The nanobody covers a mostly helical surface of the competence protein ComFB from Shewanella. Leucines and a methionine lie beside acidic side chains there, with loops, aromatic rings and arginines around them.

Target sequence: MQLEIRNYYEVLLMELLSDEGLLDELPEDYLADLCCVTLNQLPVRYIRHLVDTYFFEDYSELSEMRTEIQTALEKSRAFLKANLHKTNS

Starting nanobody: EVQLVESGGGVVQPGGSLRLSCAASFFPLFAFTMYWYRQAAGIERELIASISTFGKINYVDSVKGRFTISRDNSENTMYLQMNSLRAEDTGLYYCAKYDWEGFTLSRPNEKNGYWGQGTLVTVSS

Backbone model:
């Protein structure tokens, strides 16, 4: 039995990485770390297909989620950049 | 049930303009990447434009500068403004919705998408 449920923040993250060109720019191992660090700053919002009434009734919450993940991604990039440079000190 | 309904097609002369609409039901259009495709007779569907949930817009070279994609939140509708139409733009125009499938680093594909019925655009003198 396979249940099709999905954390919508994962959908948003993949869209954002694609929009910023990072999926093509960054190595796969780095992207995996970036995704983990980013998602661990965010709550979970599970959906099933498109039947979650949240997406039909509250547009302002969707806008807040977009801002939240953009901010989380910026923090994650700064964190990983800082830690990648520590071998040179 | 997710529905996409295209409209606005018709017969137009070369150099003319049409505005296509894609009305979405049962999901907020802005939560997902939306696509415009077209299909000429005897040819596979061709992606022509897309708009992401973050507002990034892409066009194929053959329509860039002539076609403009946009969205209207209050109507839950996507539009394609087509200007400077040519005979080679003739075809059935579809809108589509996809989303990412987990974290496999795979892009959305047509097998997991929702499609409208299409709206016919004919460019002839």
């Amino acid at each position: 039995m396979q249940l099709e449920i999905r954390n919508y923040y994962e959908v948003l993250l993949m869209e954002l990485l694609s929009d910023e060109g990072l999926l093509d720019e960054l190595p796969e191992d780095y992207l995996a770390d970036l995704c983990c660090v980013t998602l661990n700053q965010l709550p979970v919002r599970y959906i099933r297909h498109l039947v979650d009434t949240y997406f039909f009734e509250d547009y302002s919450e969707l806008s807040e989620m977009r801002t939240e993940i953009q901010t989380a991604l910026e923090k994650s990039r700064a964190f990983l950049k800082a830690n990648l440079h520590k071998t040179n000190s | 049930e997710v529905q996409l309904v295209e409209s606005g097609g018709g017969v137009v002369q070369p150099g003319g303009s049409l505005r296509l609409s894609c009305a979405a039901s049962f999901f907020p259009l802005f939560a997902f990447t939306m696509y415009w495709y077209r299909q000429a007779a005897g040819i596979e569907r061709e992606l022509i434009a897309s708009i992401s949930t973050f507002g990034k817009i892409n066009y194929v070279d053959s329509v860039k500068g002539r076609f403009t994609i946009s969205r209207d939140n209050s109507e839950n509708t996507m539009y394609l403004q087509m200007n400077s139409l040519r005979a080679e733009d003739t075809g059935l125009y579809y809108c589509a919705k996809y989303d990412w499938e987990g974290f496999t680093l795979s892009r959305p594909n047509e097998k997991n998408g929702y499609w409208g019925q299409g709206t016919l655009v004919t460019v002839s003198s």

Every structure here is modelled, and computation rather than experiment decides whether a swap strengthens, weakens or maintains predicted binding. Residues are numbered sequentially along each chain, not by an antibody scheme. Each design is built from and compared with the best so far, called the reference.

## Design 1: position 27

What does F to R at position 27, in the binder's CDR1, do?

Result: The design ranks higher and becomes the reference. The old ring only grazes target L50, and the arginine only grazes target T53. Elsewhere, binder L105 gains packing against target L31. A charged side chain may suit this peripheral spot better than an oily one, but the local contacts do not explain the gain.

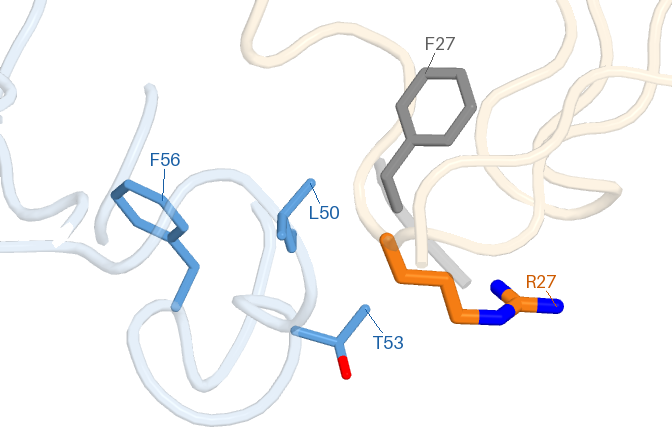
F to R at position 27, with the old side chain gray, the new one orange, and target L50, T53 and F56 blue. Each close-up shows one of several predicted models, with close polar atoms joined by dashes; only those that persist from model to model count as bonds in the text.

## Design 2: positions 32, 54 and 100

What if each CDR takes a swap: F to N at position 32, F to Y at position 54 and W to R at position 100?

Result: It ranks far lower, and no reliable complex is predicted. In the reference, binder F32 rests on target Y8 and V11, binder F54 on a patch around target L12 and L16, and binder W100 on target M14. Each swap brings polarity to a nonpolar contact, a plausible cost, though their shares cannot be separated.

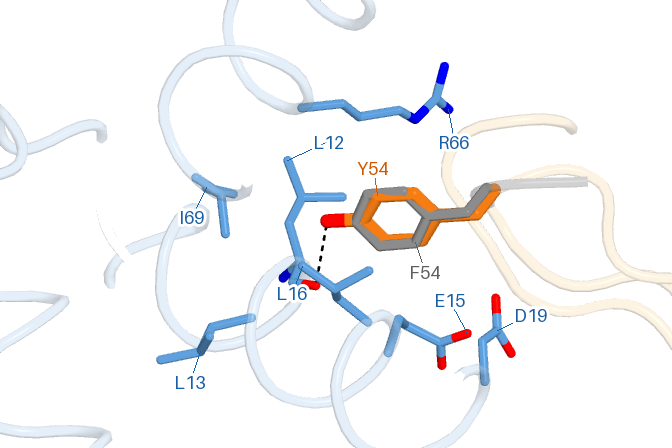
F to Y at position 54, near target L12, E15, L16 and R66.

## Design 3: positions 53 and 105

How do two bigger side chains fare, T to Y at position 53 in CDR2 and L to W at position 105 in CDR3?

Result: The pair ranks far lower, and the binder's placement becomes uncertain. Binder T53 normally hydrogen-bonds to target E15 and R66, while binder L105 lies against target M14 and L31. Either ring might be too bulky for its space.

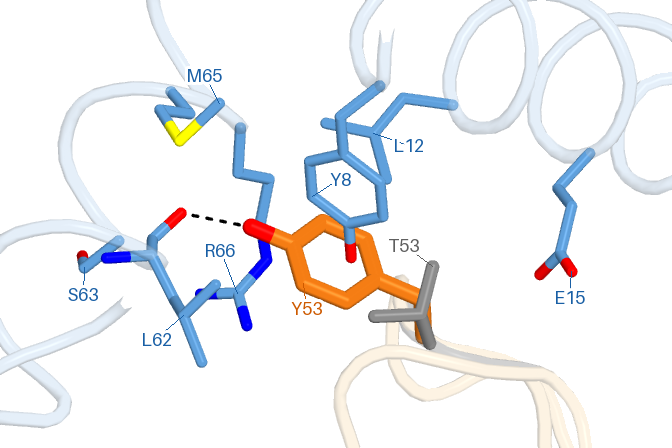
T to Y at position 53, among target Y8, E15, L62 and R66.

## Design 4: positions 27, 99 and 103

What follows from R to Y at position 27, D to I at position 99 and F to N at position 103?

Result: This combination ranks lower. Binder positions 27 and 99 have little contact before or after. In CDR3, however, F103 lies against target E10, M14, C35 and L39, where the small, polar asparagine finds no lasting partner. The binder shifts, and its R107 loses a salt bridge to target D24. The missing ring is a likely cause, though not an isolated one.

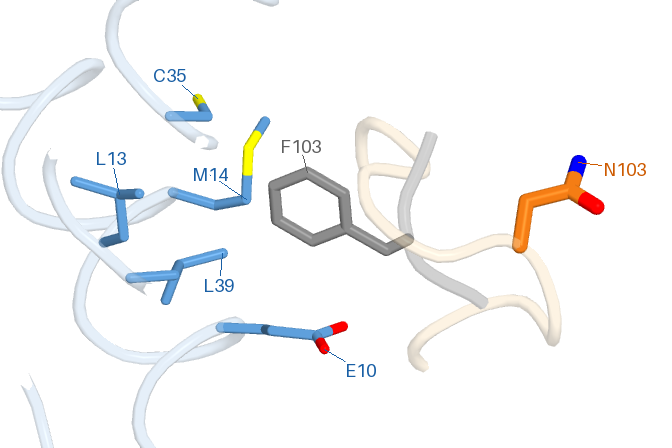
F to N at position 103, beside target E10, M14, C35 and L39.

## Design 5: positions 33, 53 and 106

Where does the binder stand after T to S at position 33, T to R at position 53 and S to K at position 106?

Result: It ranks higher, and all three swaps join R27 in the reference. Binder S33 keeps a hydrogen bond to target E15. The long binder R53 forms a salt bridge with that glutamate, hydrogen-bonds to target Y8 and lies along target L12 and L62. The pose adjusts, bringing binder F30 and A31 onto target F56. Position 106 makes no stable contact either way. The contacts point to position 53, but the credit belongs to the set.

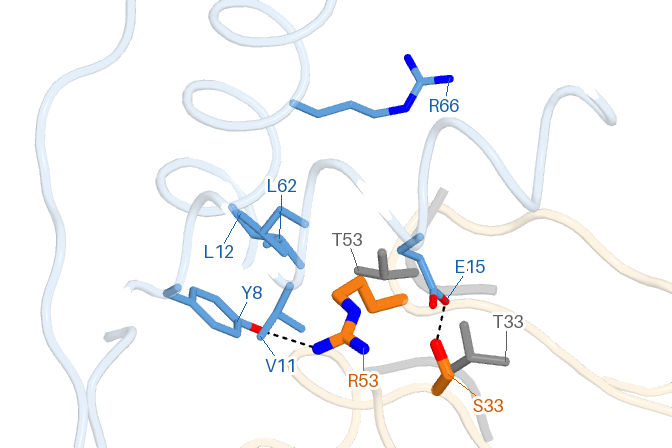
T to R at position 53 and T to S at position 33, with target Y8, L12, E15 and L62.

## Design 6: positions 53, 54 and 102

What about R to Y at position 53, F to L at position 54 and G to N at position 102?

Result: The design ranks far lower, with no trustworthy pose. Tyrosine cannot replace the salt bridge to target E15, and leucine offers target L12, L16 and L62 less surface than a ring. Binder G102, which just brushes target M14, also acquires a side chain. Any of these could contribute.

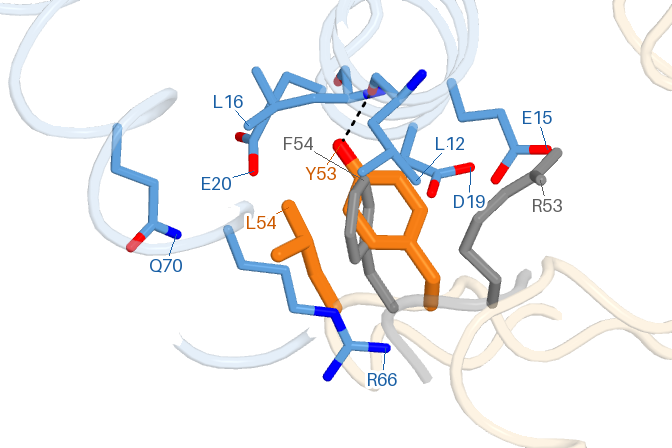
R to Y at position 53 and F to L at position 54, near target L12, E15, L16 and R66.

## Design 7: positions 26 and 53

How does F to G at position 26 combine with R to I at position 53?

Result: Together they rank lower. Glycine gives up the CDR1 ring's contact with target D52 and may loosen the loop. Binder I53 still packs against target L12, E15 and L62, but lacks the salt bridge and the hydrogen bond to target Y8. This comparison alone cannot say which loss matters.

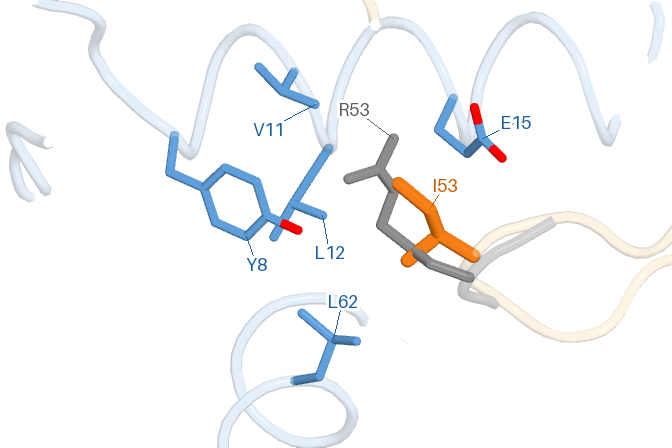
R to I at position 53, among target Y8, L12, E15 and L62.

## Design 8: positions 33 and 103

What happens with S to D at position 33 and F to Y at position 103?

Result: It ranks lower than the reference. Binder D33 puts a negative charge beside target E15, where serine offered a hydrogen bond. Binder Y103 leaves target M14 and L39 and merely skims target R6 and E10, while binder S52 loses its hydrogen bond to target D19. Both charge repulsion and a hydroxyl ill suited to a greasy patch are plausible causes.

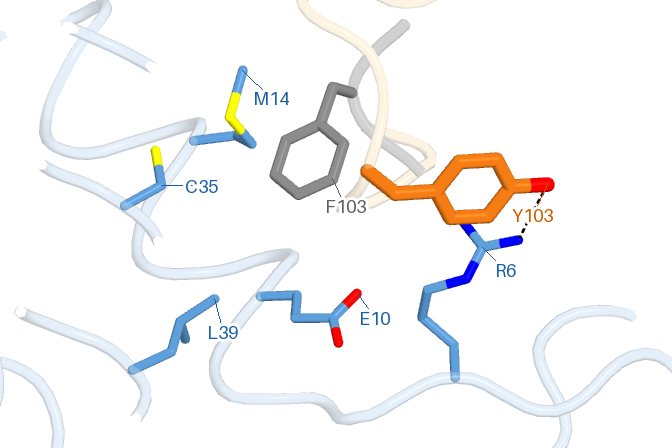
F to Y at position 103, with target R6, E10, M14 and L39.

## Design 9: position 53

What does R to I at position 53 do by itself?

Result: The design ranks about level, so the reference keeps R53. Isoleucine covers the same target L12, E15 and L62 and makes a backbone hydrogen bond with E15, while binder F30 gains target L62. The salt bridge appears dispensable when this packing remains. That also implicates the loss of binder F26 in design 7.

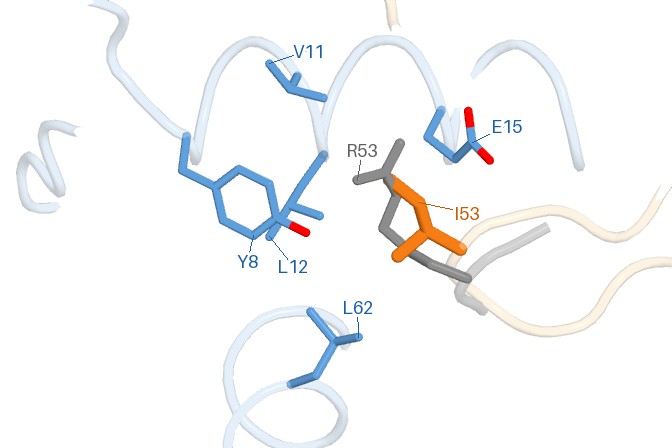
R to I at position 53, beside target V11, L12, E15 and L62.

## Design 10: positions 52, 54 and 102

How does the interface respond to S to M at position 52, F to W at position 54 and G to I at position 102?

Result: This design ranks far lower and yields no dependable complex. Methionine cannot reproduce the hydrogen bond from binder S52 to target D19. All three swaps also add bulk, at sites near target E15, L16 and M14, so crowding is a reasonable guess.

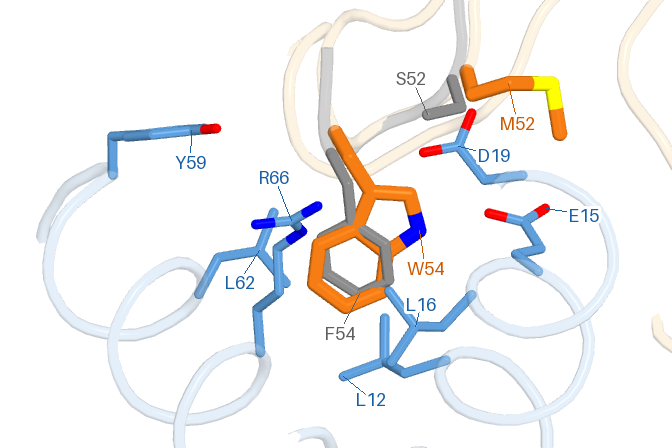
F to W at position 54 and S to M at position 52, near target E15, L16, D19 and R66.

## Design 11: positions 26, 53 and 54

What comes of F to Y at position 26, R to M at position 53 and F to Q at position 54?

Result: The trio ranks far lower, and its pose is too uncertain to read. Methionine could in principle pack as isoleucine does. Suspicion falls more on polar glutamine facing the target's leucines, although the new hydroxyl near target D52 is not tested separately.

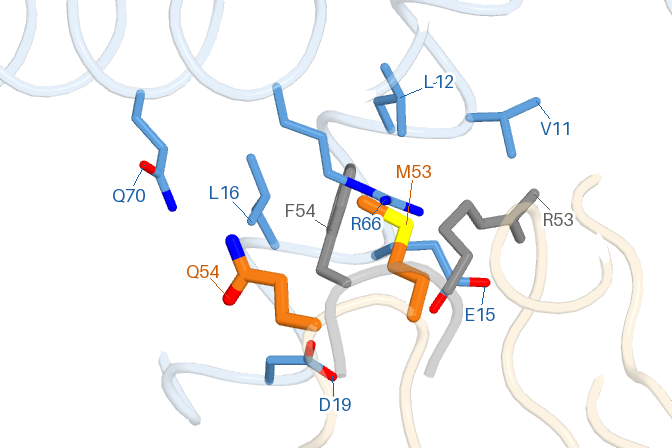
R to M at position 53 and F to Q at position 54, with target L12, E15, L16 and R66.

## Design 12: positions 30, 54 and 101

Suppose charge is preserved, with F to I at position 30, F to I at position 54 and E to D at position 101. What then?

Result: It ranks far lower, without a credible placement. In the reference, binder F30 lies against target F56, D58 and Y59, binder F54 covers the leucine patch, and binder E101 hydrogen-bonds to target H49. Branched chains replace flat rings and the acid shortens, suggesting that shape or reach matters somewhere in this set.

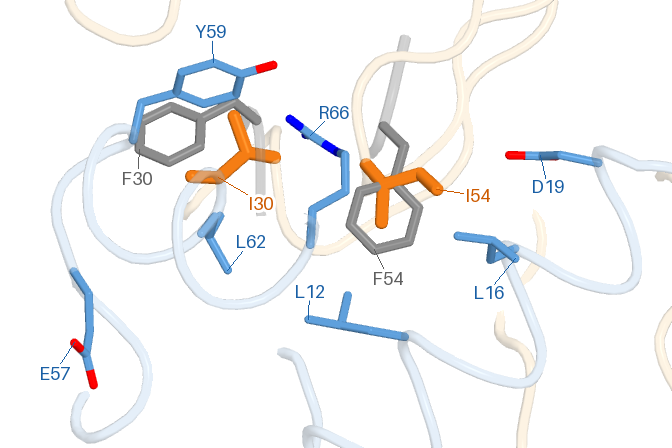
F to I at positions 54 and 30, among target L12, L16, Y59 and L62.

## Design 13: positions 33 and 53

What if S to G at position 33 accompanies R to I at position 53?

Result: The pair ranks higher, and both swaps enter the reference. Glycine gives up serine's hydrogen bond to target E15, but binder Y98 now packs against that glutamate and hydrogen-bonds to it. Binder I53 holds target L12 and L62. Since isoleucine alone is neutral, glycine makes the difference in this background, perhaps by clearing room for Y98.

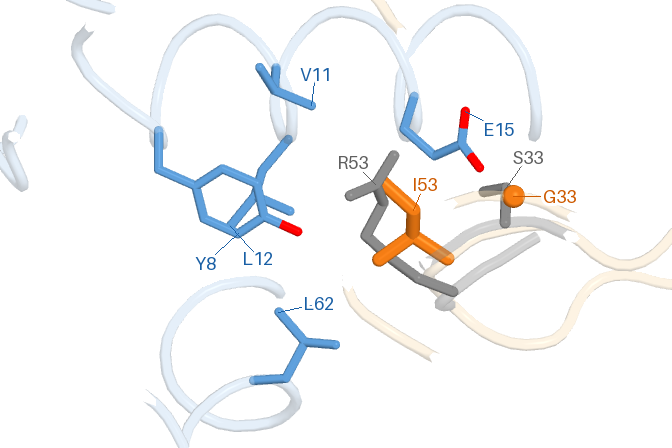
R to I at position 53 and S to G at position 33, with target L12, E15 and L62.

## Design 14: position 100

How does W to F at position 100, in CDR3, compare?

Result: Phenylalanine ranks lower. Tryptophan spans target V11, M14, E15, S18 and L23 and hydrogen-bonds to E15. The smaller ring retains only the backbone hydrogen bond to target R6, and binder Y98 also loses its hold on target E15. Both the indole's breadth and its NH donor probably count.

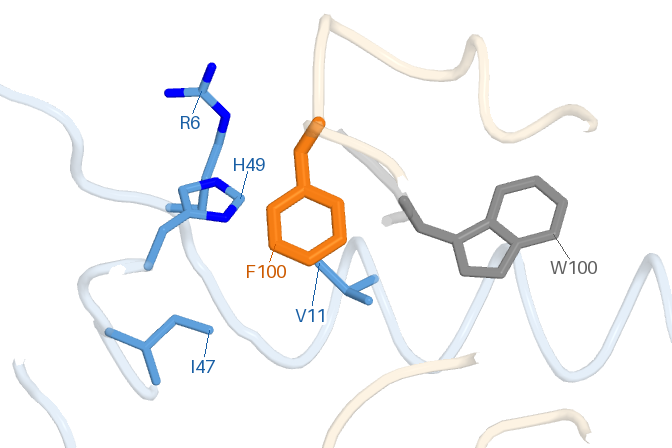
W to F at position 100, with the old binder laid onto the new pose beside target R6, V11, I47 and H49.

## Design 15: position 54

What is the effect of F to N at position 54 alone?

Result: Asparagine ranks far lower. It hydrogen-bonds to target D19 but abandons the ring's packing against target L12, E15, L16, L62 and R66. The binder moves, and its F30 and I53 lose contacts too. A new polar bond apparently cannot repay the loss of that nonpolar surface.

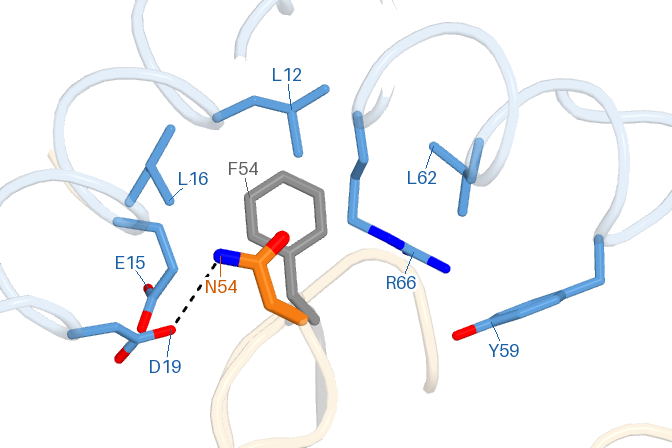
F to N at position 54, near target L12, L16, D19 and R66.

## Design 16: positions 27 and 100

Where do R to F at position 27 and W to Y at position 100 leave the design?

Result: They rank far lower. Binder Y100 keeps hydrogen bonds to target R6 and E15 and packing against V11, but loses target M14, S18 and L23. The pose shifts, and binder D99 loses its salt bridge to target R6. Binder F27 makes only glancing contact, yet reverses the favorable swap of design 1, so both changes may contribute.

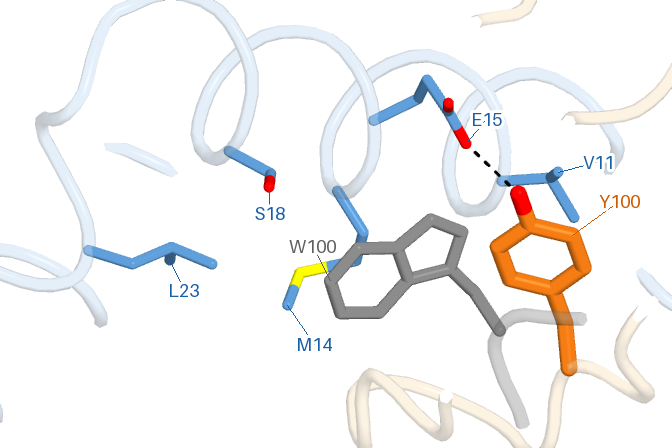
W to Y at position 100, with target V11, M14, E15, S18 and L23.

## Design 17: position 54

How does a negative charge fare in CDR2, with F to E at position 54?

Result: Glutamate ranks far lower. It forms a salt bridge with target R66 but leaves target L12, L16 and L62, and neighboring binder I53 also loses target L62. As with asparagine, a polar partner seems a poor exchange for covering the leucines.

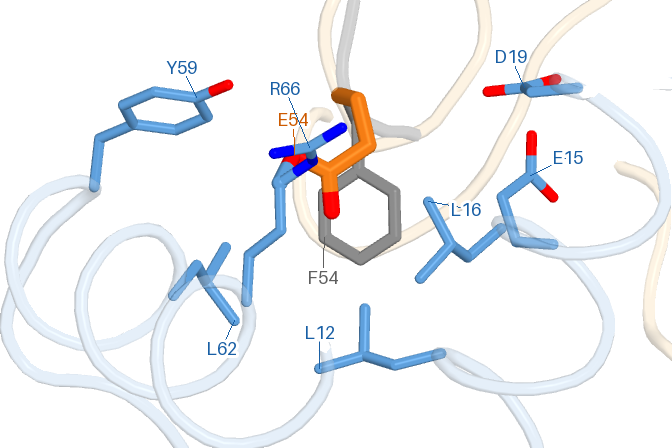
F to E at position 54, among target L12, L16, L62 and R66.

## What this surface asks of a binder

Design 13 is the best overall, ranking far higher than the start, with a confidently predicted interface. It carries F to R at position 27, T to G at position 33, T to I at position 53 and S to K at position 106.

Final sequence: EVQLVESGGGVVQPGGSLRLSCAASFRPLFAFGMYWYRQAAGIERELIASISIFGKINYVDSVKGRFTISRDNSENTMYLQMNSLRAEDTGLYYCAKYDWEGFTLKRPNEKNGYWGQGTLVTVSS

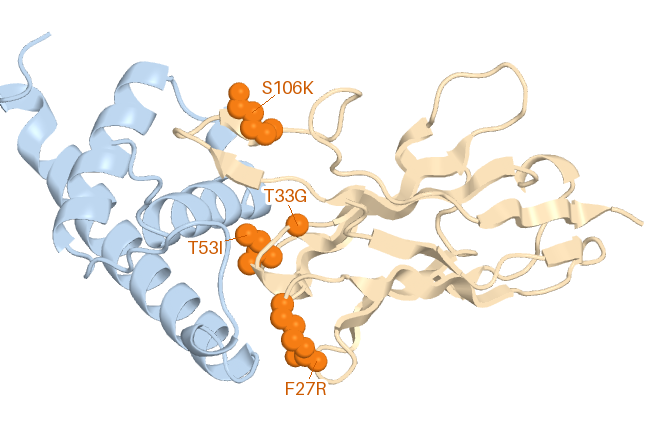
The whole final complex, with the target pale blue, the binder pale orange and side chains that differ from the start as orange spheres.

The predictions favor two aromatic anchors on the binder: phenylalanine at 54 over target L12, L16 and L62, and tryptophan at 100 across target V11, M14 and L23. They also lean toward keeping binder F26, F30 and F103, though that evidence comes from combined swaps.

Between the anchors, target E15 is well served without a positive partner, by packing from binder I53 and hydrogen bonds from binder Y98 and W100. Alongside I53, glycine is preferred at 33. Polar contacts complete the modelled interface, with binder S52 and K56 meeting target D19 and binder D99 meeting target R6. At the peripheral position 27, arginine outranks phenylalanine.

The predictions disfavor shrinking the ring at 100 and, less certainly, placing an acid at 33 or adding bulk at several interface positions at once. Above all, they disfavor trading the ring at 54 for a polar side chain, even one that gains a hydrogen bond or salt bridge.